# Shaping a minibinder for a high mobility group protein

A phenylalanine, set beside a tyrosine on a helix, offers a flat, oily ring within a site rich in arginine and lysine. It belongs to the target, a high mobility group protein from Anaeramoeba flamelloides, shown here possibly as a single domain.

Target: MDTNNQRPITRRRKDPNAPKRNLSAYFFYVREQRTNVQRENPELKISEISRLIAQGWKNLSETERGPYHSLANEDKIRYKKEMEEYQKTKEMK

Starting design, an 87-residue minibinder: QEEEEENEEEEEESEEQVVIAKAALMLLLAWLLDKAEGDVGFSETAYSIAYRAERIAERAERAKDKKSYKELKKLLKELARLVKRIQ

The predicted pose of the binder on its target:
Amino acid sequence: MDTNNQRPITRRRKDPNAPKRNLSAYFFYVREQRTNVQRENPELKISEISRLIAQGWKNLSETERGPYHSLANEDKIRYKKEMEEYQKTKEMK
Amino acid sequence: QEEEEENEEEEEESEEQVVIAKAALMLLLAWLLDKAEGDVGFSETAYSIAYRAERIAERAERAKDKKSYKELKKLLKELARLVKRIQ
Repeated sequence: MDTNNQRPITRRRKDPNAPKRNLSAYFFYVREQRTNVQRENPELKISEISRLIAQGWKNLSETERGPYHSLANEDKIRYKKEMEEYQKTKEMK
Repeated sequence: QEEEEENEEEEEESEEQVVIAKAALMLLLAWLLDKAEGDVGFSETAYSIAYRAERIAERAERAKDKKSYKELKKLLKELARLVKRIQ
């Protein structure tokens, strides 16, 4: 897709064989923090947990964010490799 | 009777709300992807939602306008309803 001016993507039918999109560093951080924050705060609602996690991310230094950027980069490389394979398969047919 | 400028409060609150909404969205996505594990058809749906969600969140965070924030909050409500129905 060369532009992003189209309507919501959820209305498009995706090829079920298409590679899954890569996810962001923030996603990996939130996923990891979900368990820790919920264990330490078992009665908090999702909105309250979200506030704590957002504050935690904001307080991280760029060095502390590094591992999550590494996970995101690895996932991006995975997506690019899978997409290249997928496109070659489609072009052969 | 001095006027107060409320632009900082409005801008700060809007920016904070975007960051908090983004965290909530990512929590719902993480839960959704966990539930989708092992279900090929549902996994496709979950990743499609995740892609849309991250793009909308990025747009809202960069644009910092009410339209983008409204779109993000609308998506958050849609995801929350989906997660609630699956539970």

All structures are models, and every verdict on binding comes from a computed interface score rather than an experiment. Each round mutates the binder and compares it with the parent, the best design so far.

## Round 1

Problem: Binder L29, in helix 1, rests on target F27, while E54, in helix 2, touches target L23 and hydrogen-bonds to S24. What does L29→F/E54→I do?

Solution: Predicted binding is far weaker, and the binder cannot be placed reliably. Isoleucine cannot make glutamate's hydrogen bonds and phenylalanine may crowd the site, but either could be responsible.

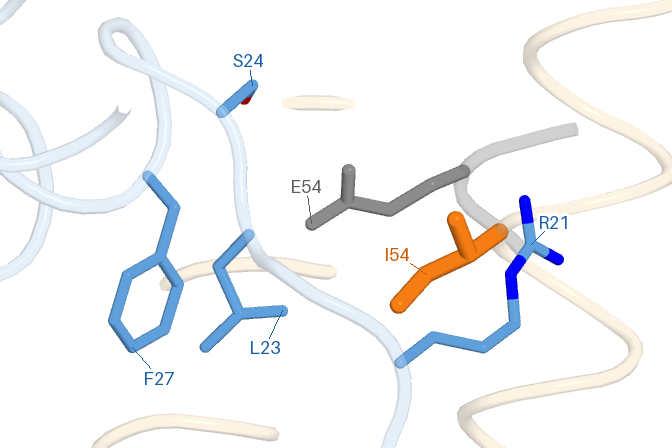
E54→I near target R21, L23, S24 and F27, with the old side chain gray, the new one orange and target residues blue. Dashes in these pictures mark polar contacts in a single prediction; a bond that most other predictions lack is treated as absent in the text.

## Round 2

Problem: Binder L33 lies against target F27, and Y51 against target R21. How does L33→K/Y51→A fare?

Solution: It scores far below the parent, with no trustworthy pose. Putting charge beside an oily ring and removing a broad packing surface are both plausible causes.

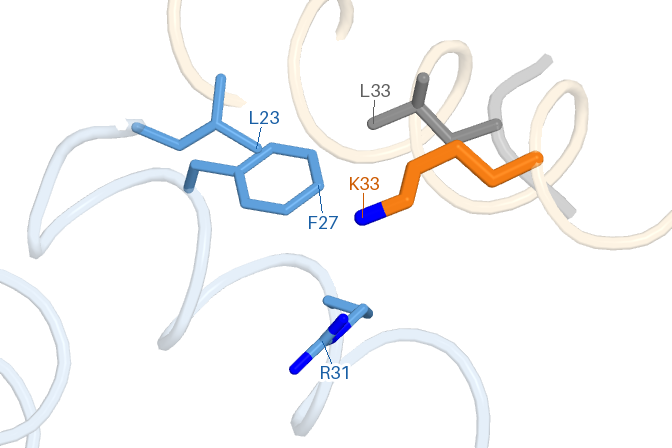
L33→K, overlaid on the parent's pose, with target L23, F27 and R31.

## Round 3

Problem: In binder helix 2, Y51 meets target R21 and R52 grazes target T10. What follows from Y51→H/R52→L?

Solution: The variant is a much poorer predicted binder, and its placement is uncertain. Histidine may cover the arginine less well than tyrosine, though R52→L could also contribute.

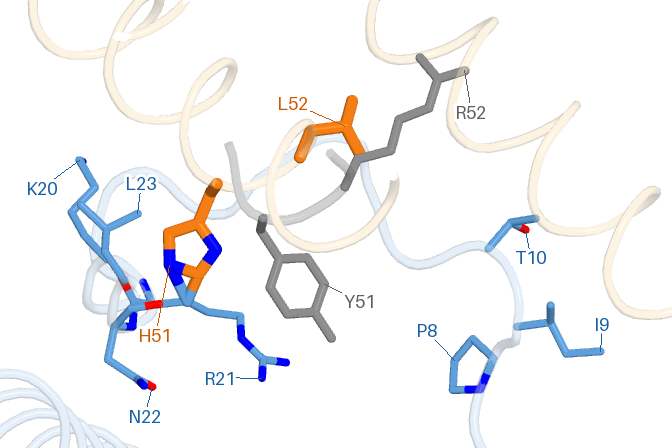
Y51→H/R52→L near target I9, T10, K20 and R21.

## Round 4

Problem: Binder L28 touches target I46. What is the effect of L28→F?

Solution: It is predicted to impair binding. F28 finds no consistent partner, and binder E54 stops packing against target L23 and S24. The rigid ring may fit poorly and shift the binder.

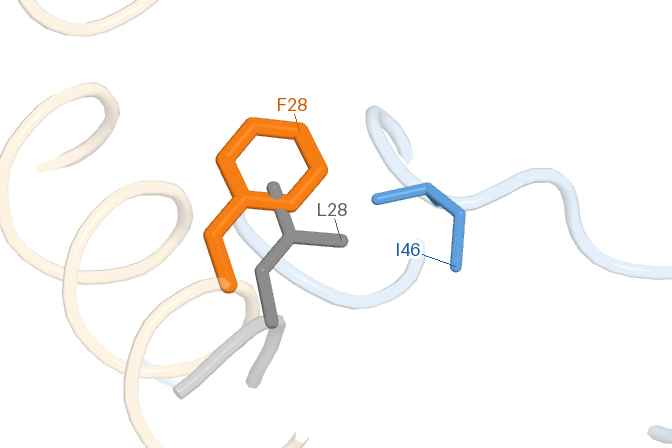
L28→F beside target I46.

## Round 5

Problem: Binder I20, in helix 1, sits against target S50 and R51. How does I20→V compare?

Solution: It scores about level with the parent, which stays. V20 only brushes target A54, suggesting that isoleucine's packing here adds little.

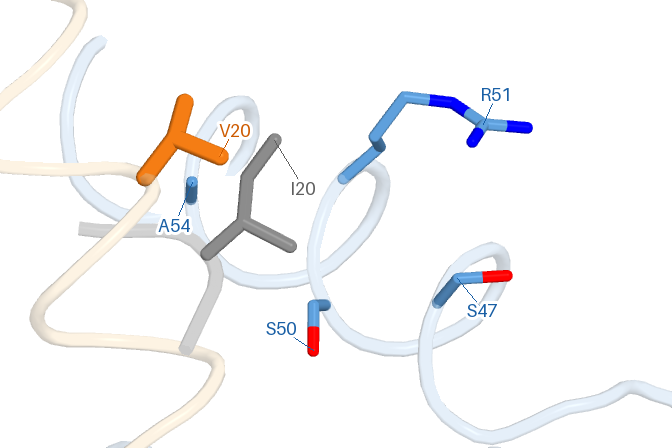
I20→V near target S47, S50, R51 and A54.

## Round 6

Problem: Binder L27 nestles among target V30, R34, I46, I49, S50 and I53. What happens with L27→A?

Solution: The variant is predicted to bind more weakly. A27 reaches only target I46. Binder E16 also loses its salt bridge to target R51, and L29 its contact with target F27. Leucine probably fills a largely hydrophobic hollow and steadies the helix.

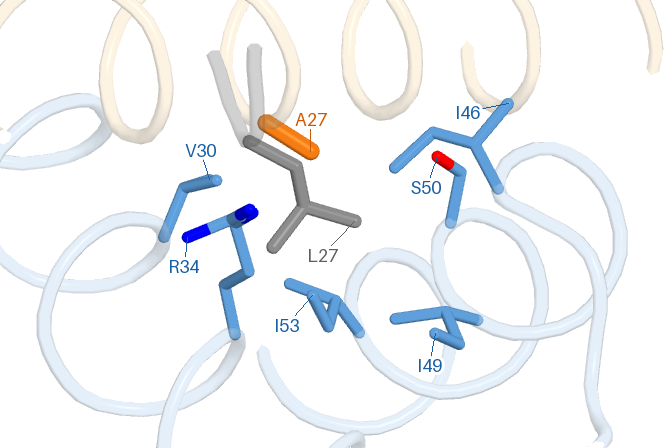
L27→A among target V30, R34, I46, I49, S50 and I53.

## Round 7

Problem: Binder A30 contacts target F27 and R31, while V40, in helix 2, has no regular partner. What does A30→S/V40→H do?

Solution: It is predicted to improve binding and becomes the parent. S30 keeps alanine's packing and hydrogen-bonds to target R34, and binder A23 gains target A54. H40 makes no lasting contact, so the small, polar serine is the likelier cause, though it is not tested alone.

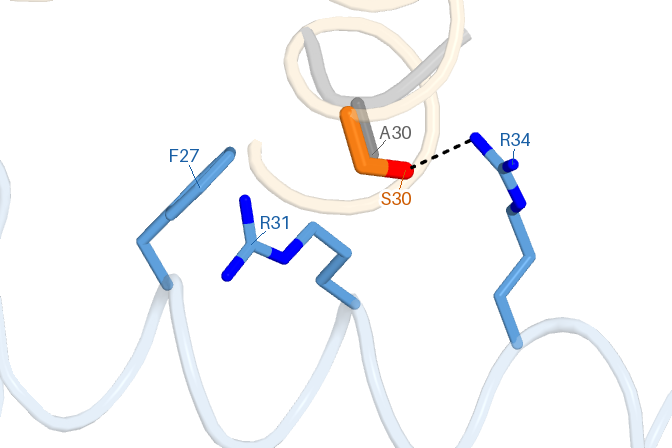
A30→S with target F27, R31 and R34.

## Round 8

Problem: Binder V19 skims target Y26 and A54, and W31 skims target R34. How does V19→A/W31→E fare?

Solution: The pair scores above the parent and is carried forward. Both positions remain marginal, but binder A23 now meets target I53, and L27 and L28 meet target I46. Less bulk may let helix 1 settle closer, and glutamate may suit the nearby arginine. The mutations' shares are unknown.

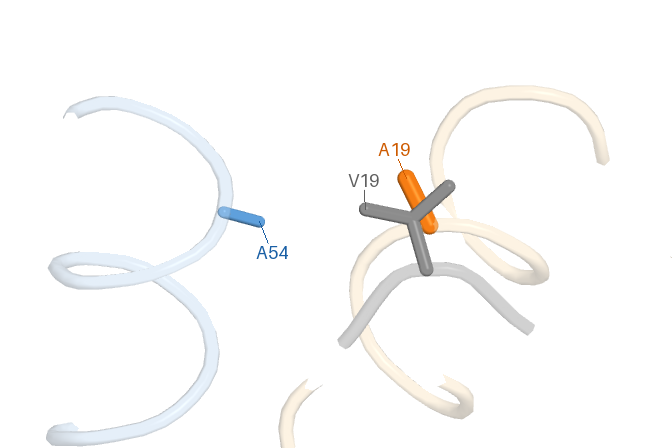
V19→A beside target A54.

## Round 9

Problem: Binder E54 hydrogen-bonds to the backbone and side chain of target S24. What is the effect of E54→H?

Solution: The variant is inferior by the score. H54 touches S24 without those bonds. Binder Y51 also loses a hydrogen bond to target R21, and I49 and R52 leave target I9. Glutamate's carboxylate seems to hold helix 2 in position better.

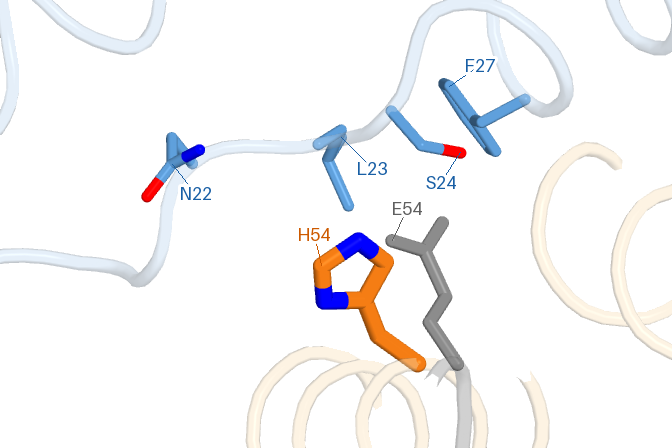
E54→H near target N22, L23, S24 and F27.

## Round 10

Problem: Binder K22 lies along target Y26. How does K22→H compare?

Solution: Predicted binding is weaker. H22 still touches Y26, so the contacts offer no clear explanation. Lysine's flexible, positively charged chain may simply suit the aromatic ring better.

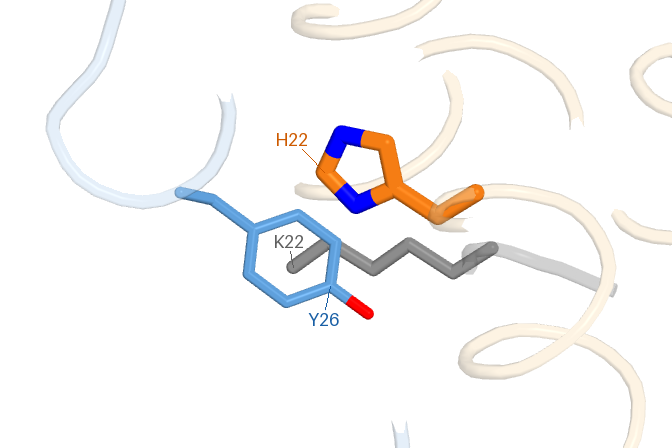
K22→H beside target Y26.

## Round 11

Problem: Binder Y51 both packs against and hydrogen-bonds to target R21, while E54 bonds to target S24. What follows from Y51→F/E54→H?

Solution: It scores far below the parent. F51 keeps only the packing, H54 trades S24 for target L23, and binder R52 and L75 lose target I9. The drop exceeds that of E54→H alone, hinting that tyrosine's hydroxyl matters, at least in this combination.

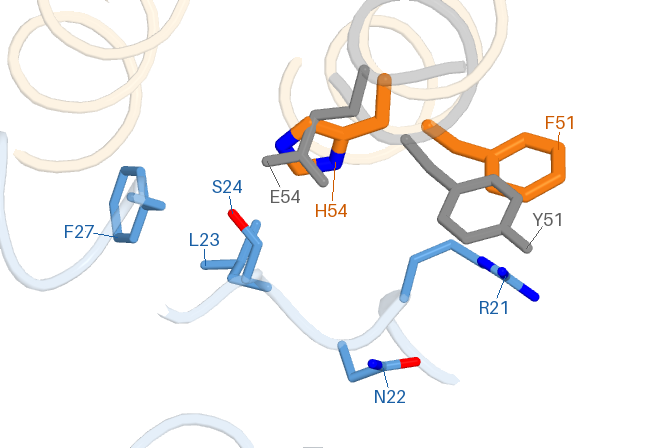
Y51→F/E54→H near target R21, L23, S24 and F27.

## Round 12

Problem: The backbone of binder A24 hydrogen-bonds to target S50, and E54 engages target S24. What does A24→M/E54→H do?

Solution: The variant is predicted to bind much more weakly. M24 keeps its backbone bond and adds packing against target I46, S47 and S50. H54 still bonds to S24, though not to its backbone. Methionine may be too bulky here, since E54→H alone costs less.

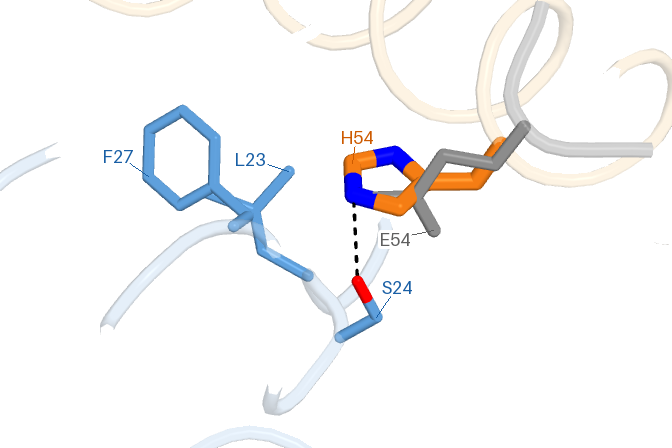
E54→H with target L23, S24 and F27.

## Round 13

Problem: Binder Y47 rests on target K20 and L23, while K66, in helix 3, has no steady partner. How does Y47→H/K66→R fare?

Solution: Predicted binding is essentially unchanged, and the parent stays. H47 keeps its partners and bonds to the backbone of target R21, while R66 remains unengaged. Binder L33 gains target L23 but L27 loses target I46, so gains and losses may cancel.

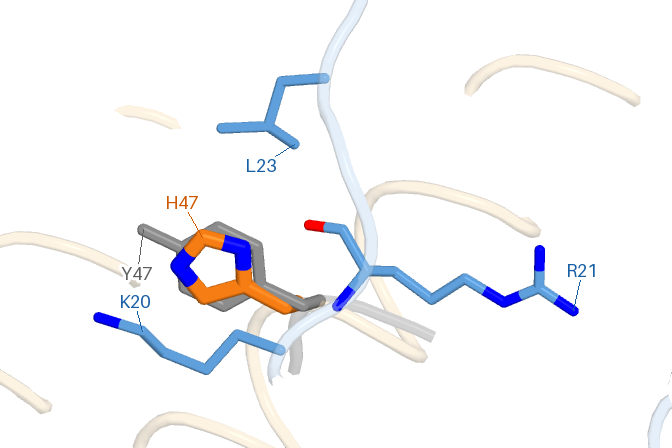
Y47→H with target K20, R21 and L23.

## Round 14

Problem: Binder E44, in helix 2, touches A18 in a target loop. What happens with E44→S?

Solution: The variant is a better predicted binder and becomes the parent. S44 packs against target P16 and hydrogen-bonds to the backbone of target D15 and A18. Binder T45 gains a bond to the backbone of target K14, though L28 loses target I46. A short, uncharged side chain probably lets the loop approach.

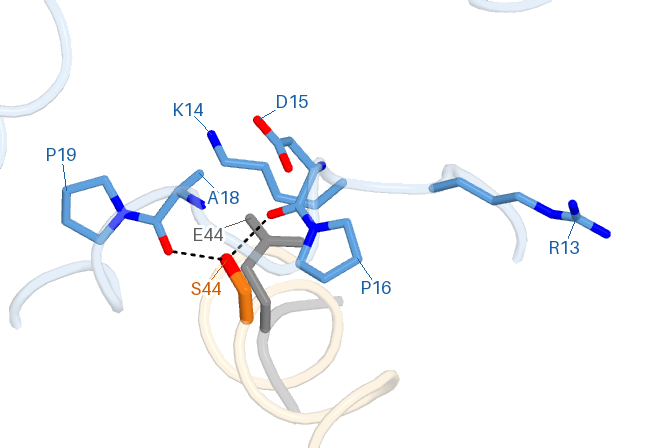
E44→S near target K14, D15, P16 and A18.

## Round 15

Problem: Binder S30 hydrogen-bonds to target R34, and both S30 and L33 touch target F27. What does S30→V/L33→Y do?

Solution: It is predicted to impair binding. Binder V30 packs more widely but loses the bond, and Y33 adds target L23. Binder T45 and E54 lose their bonds to the target backbone. Extra bulk at either position may displace helix 2.

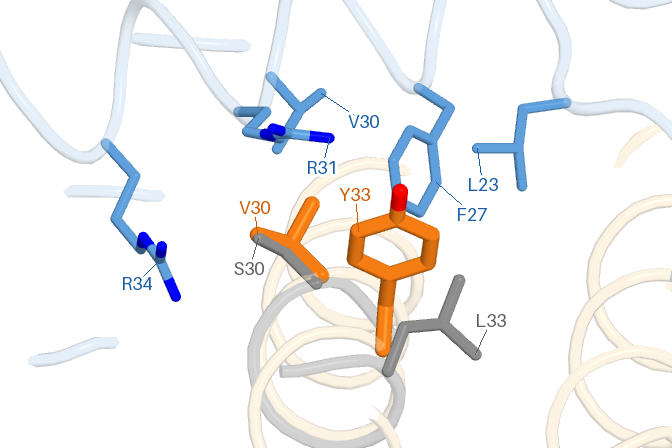
S30→V/L33→Y among target L23, F27, V30, R31 and R34.

## Round 16

Problem: In the parent carrying S44, binder K22 still lies along target Y26. How does K22→H fare here?

Solution: It is far inferior by the score. H22 keeps Y26, which binder A19 and A23 also engage, but A23 loses target I53 and S44 loses target D15 and P16. A shifted pose may explain why the cost exceeds that in round 10.

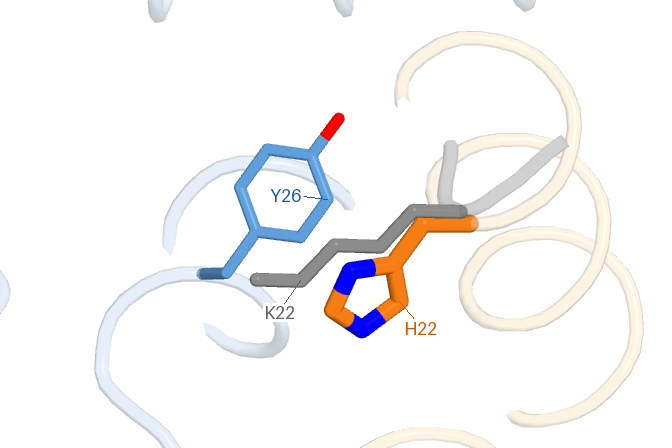
K22→H against target Y26.

## Round 17

Problem: Binder E4, early in helix 1, makes no consistent target contact. What is the effect of E4→D?

Solution: It scores about the same, so the parent stays. D4 is equally unengaged, as might be expected of a conservative change outside the interface.

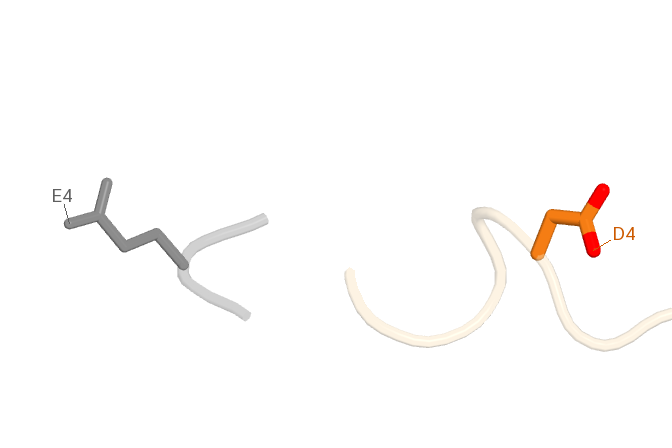
E4→D, with the old binder overlaid on the new pose and no target residue near enough to draw.

## Round 18

Problem: Binder E31 grazes target R34, and L82, in helix 3, rests on target T10. What follows from E31→Q/L82→P?

Solution: The variant is a poorer predicted binder. Q31 packs against R34, but P82 leaves T10, binder L29 loses target F27, and S44 loses target D15 and P16. Proline may disrupt helix 3, although the lost charge could also matter.

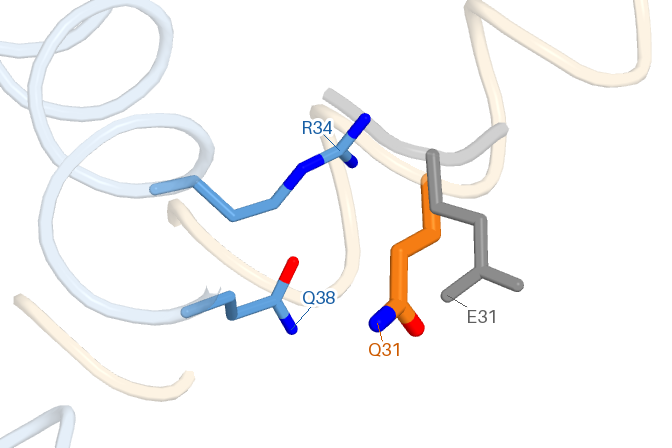
E31→Q near target R34 and Q38.

## What this target wants

The best design comes from round 14. It carries V19→A/A30→S/W31→E/V40→H/E44→S and scores far above the start, with a confidently modelled interface.

Final design: QEEEEENEEEEEESEEQVAIAKAALMLLLSELLDKAEGDHGFSSTAYSIAYRAERIAERAERAKDKKSYKELKKLLKELARLVKRIQ

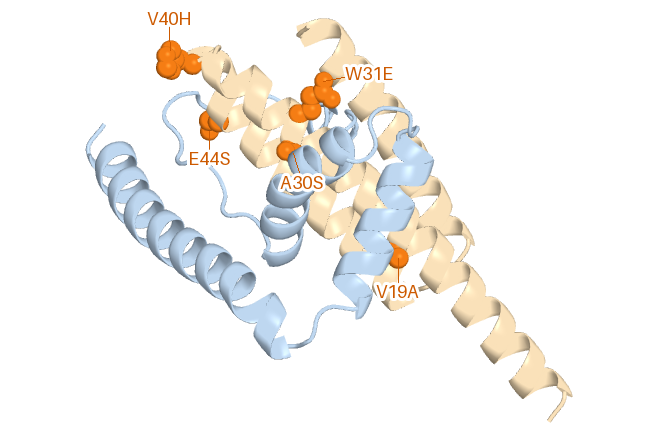
The final complex, with the target pale blue, the binder pale orange and side chains that differ from the start as orange spheres.

On binder helix 1, the predictions favor a substantial hydrophobic side chain at L27, lysine against target Y26, and leucines at 29 and 33 around target F27. Small, polar S30 appears to suit target R34, while acidic E16 and D34 form salt bridges with target R51 and R34.

On helix 2, they favor side chains that fit the target's loops: short S44 for the backbone, Y51 against target R21, and E54 for hydrogen bonds to target S24. Binder I49, I56, L75 and L82 supply hydrophobic cover for target I9 and T10.

They disfavor histidine at binder positions 22 and 54, alanine at 27 and phenylalanine at 28. On evidence from paired mutations only, they also caution against replacing Y51, adding bulk at 24, 29, 30 or 33, and placing lysine at 33 or proline at 82.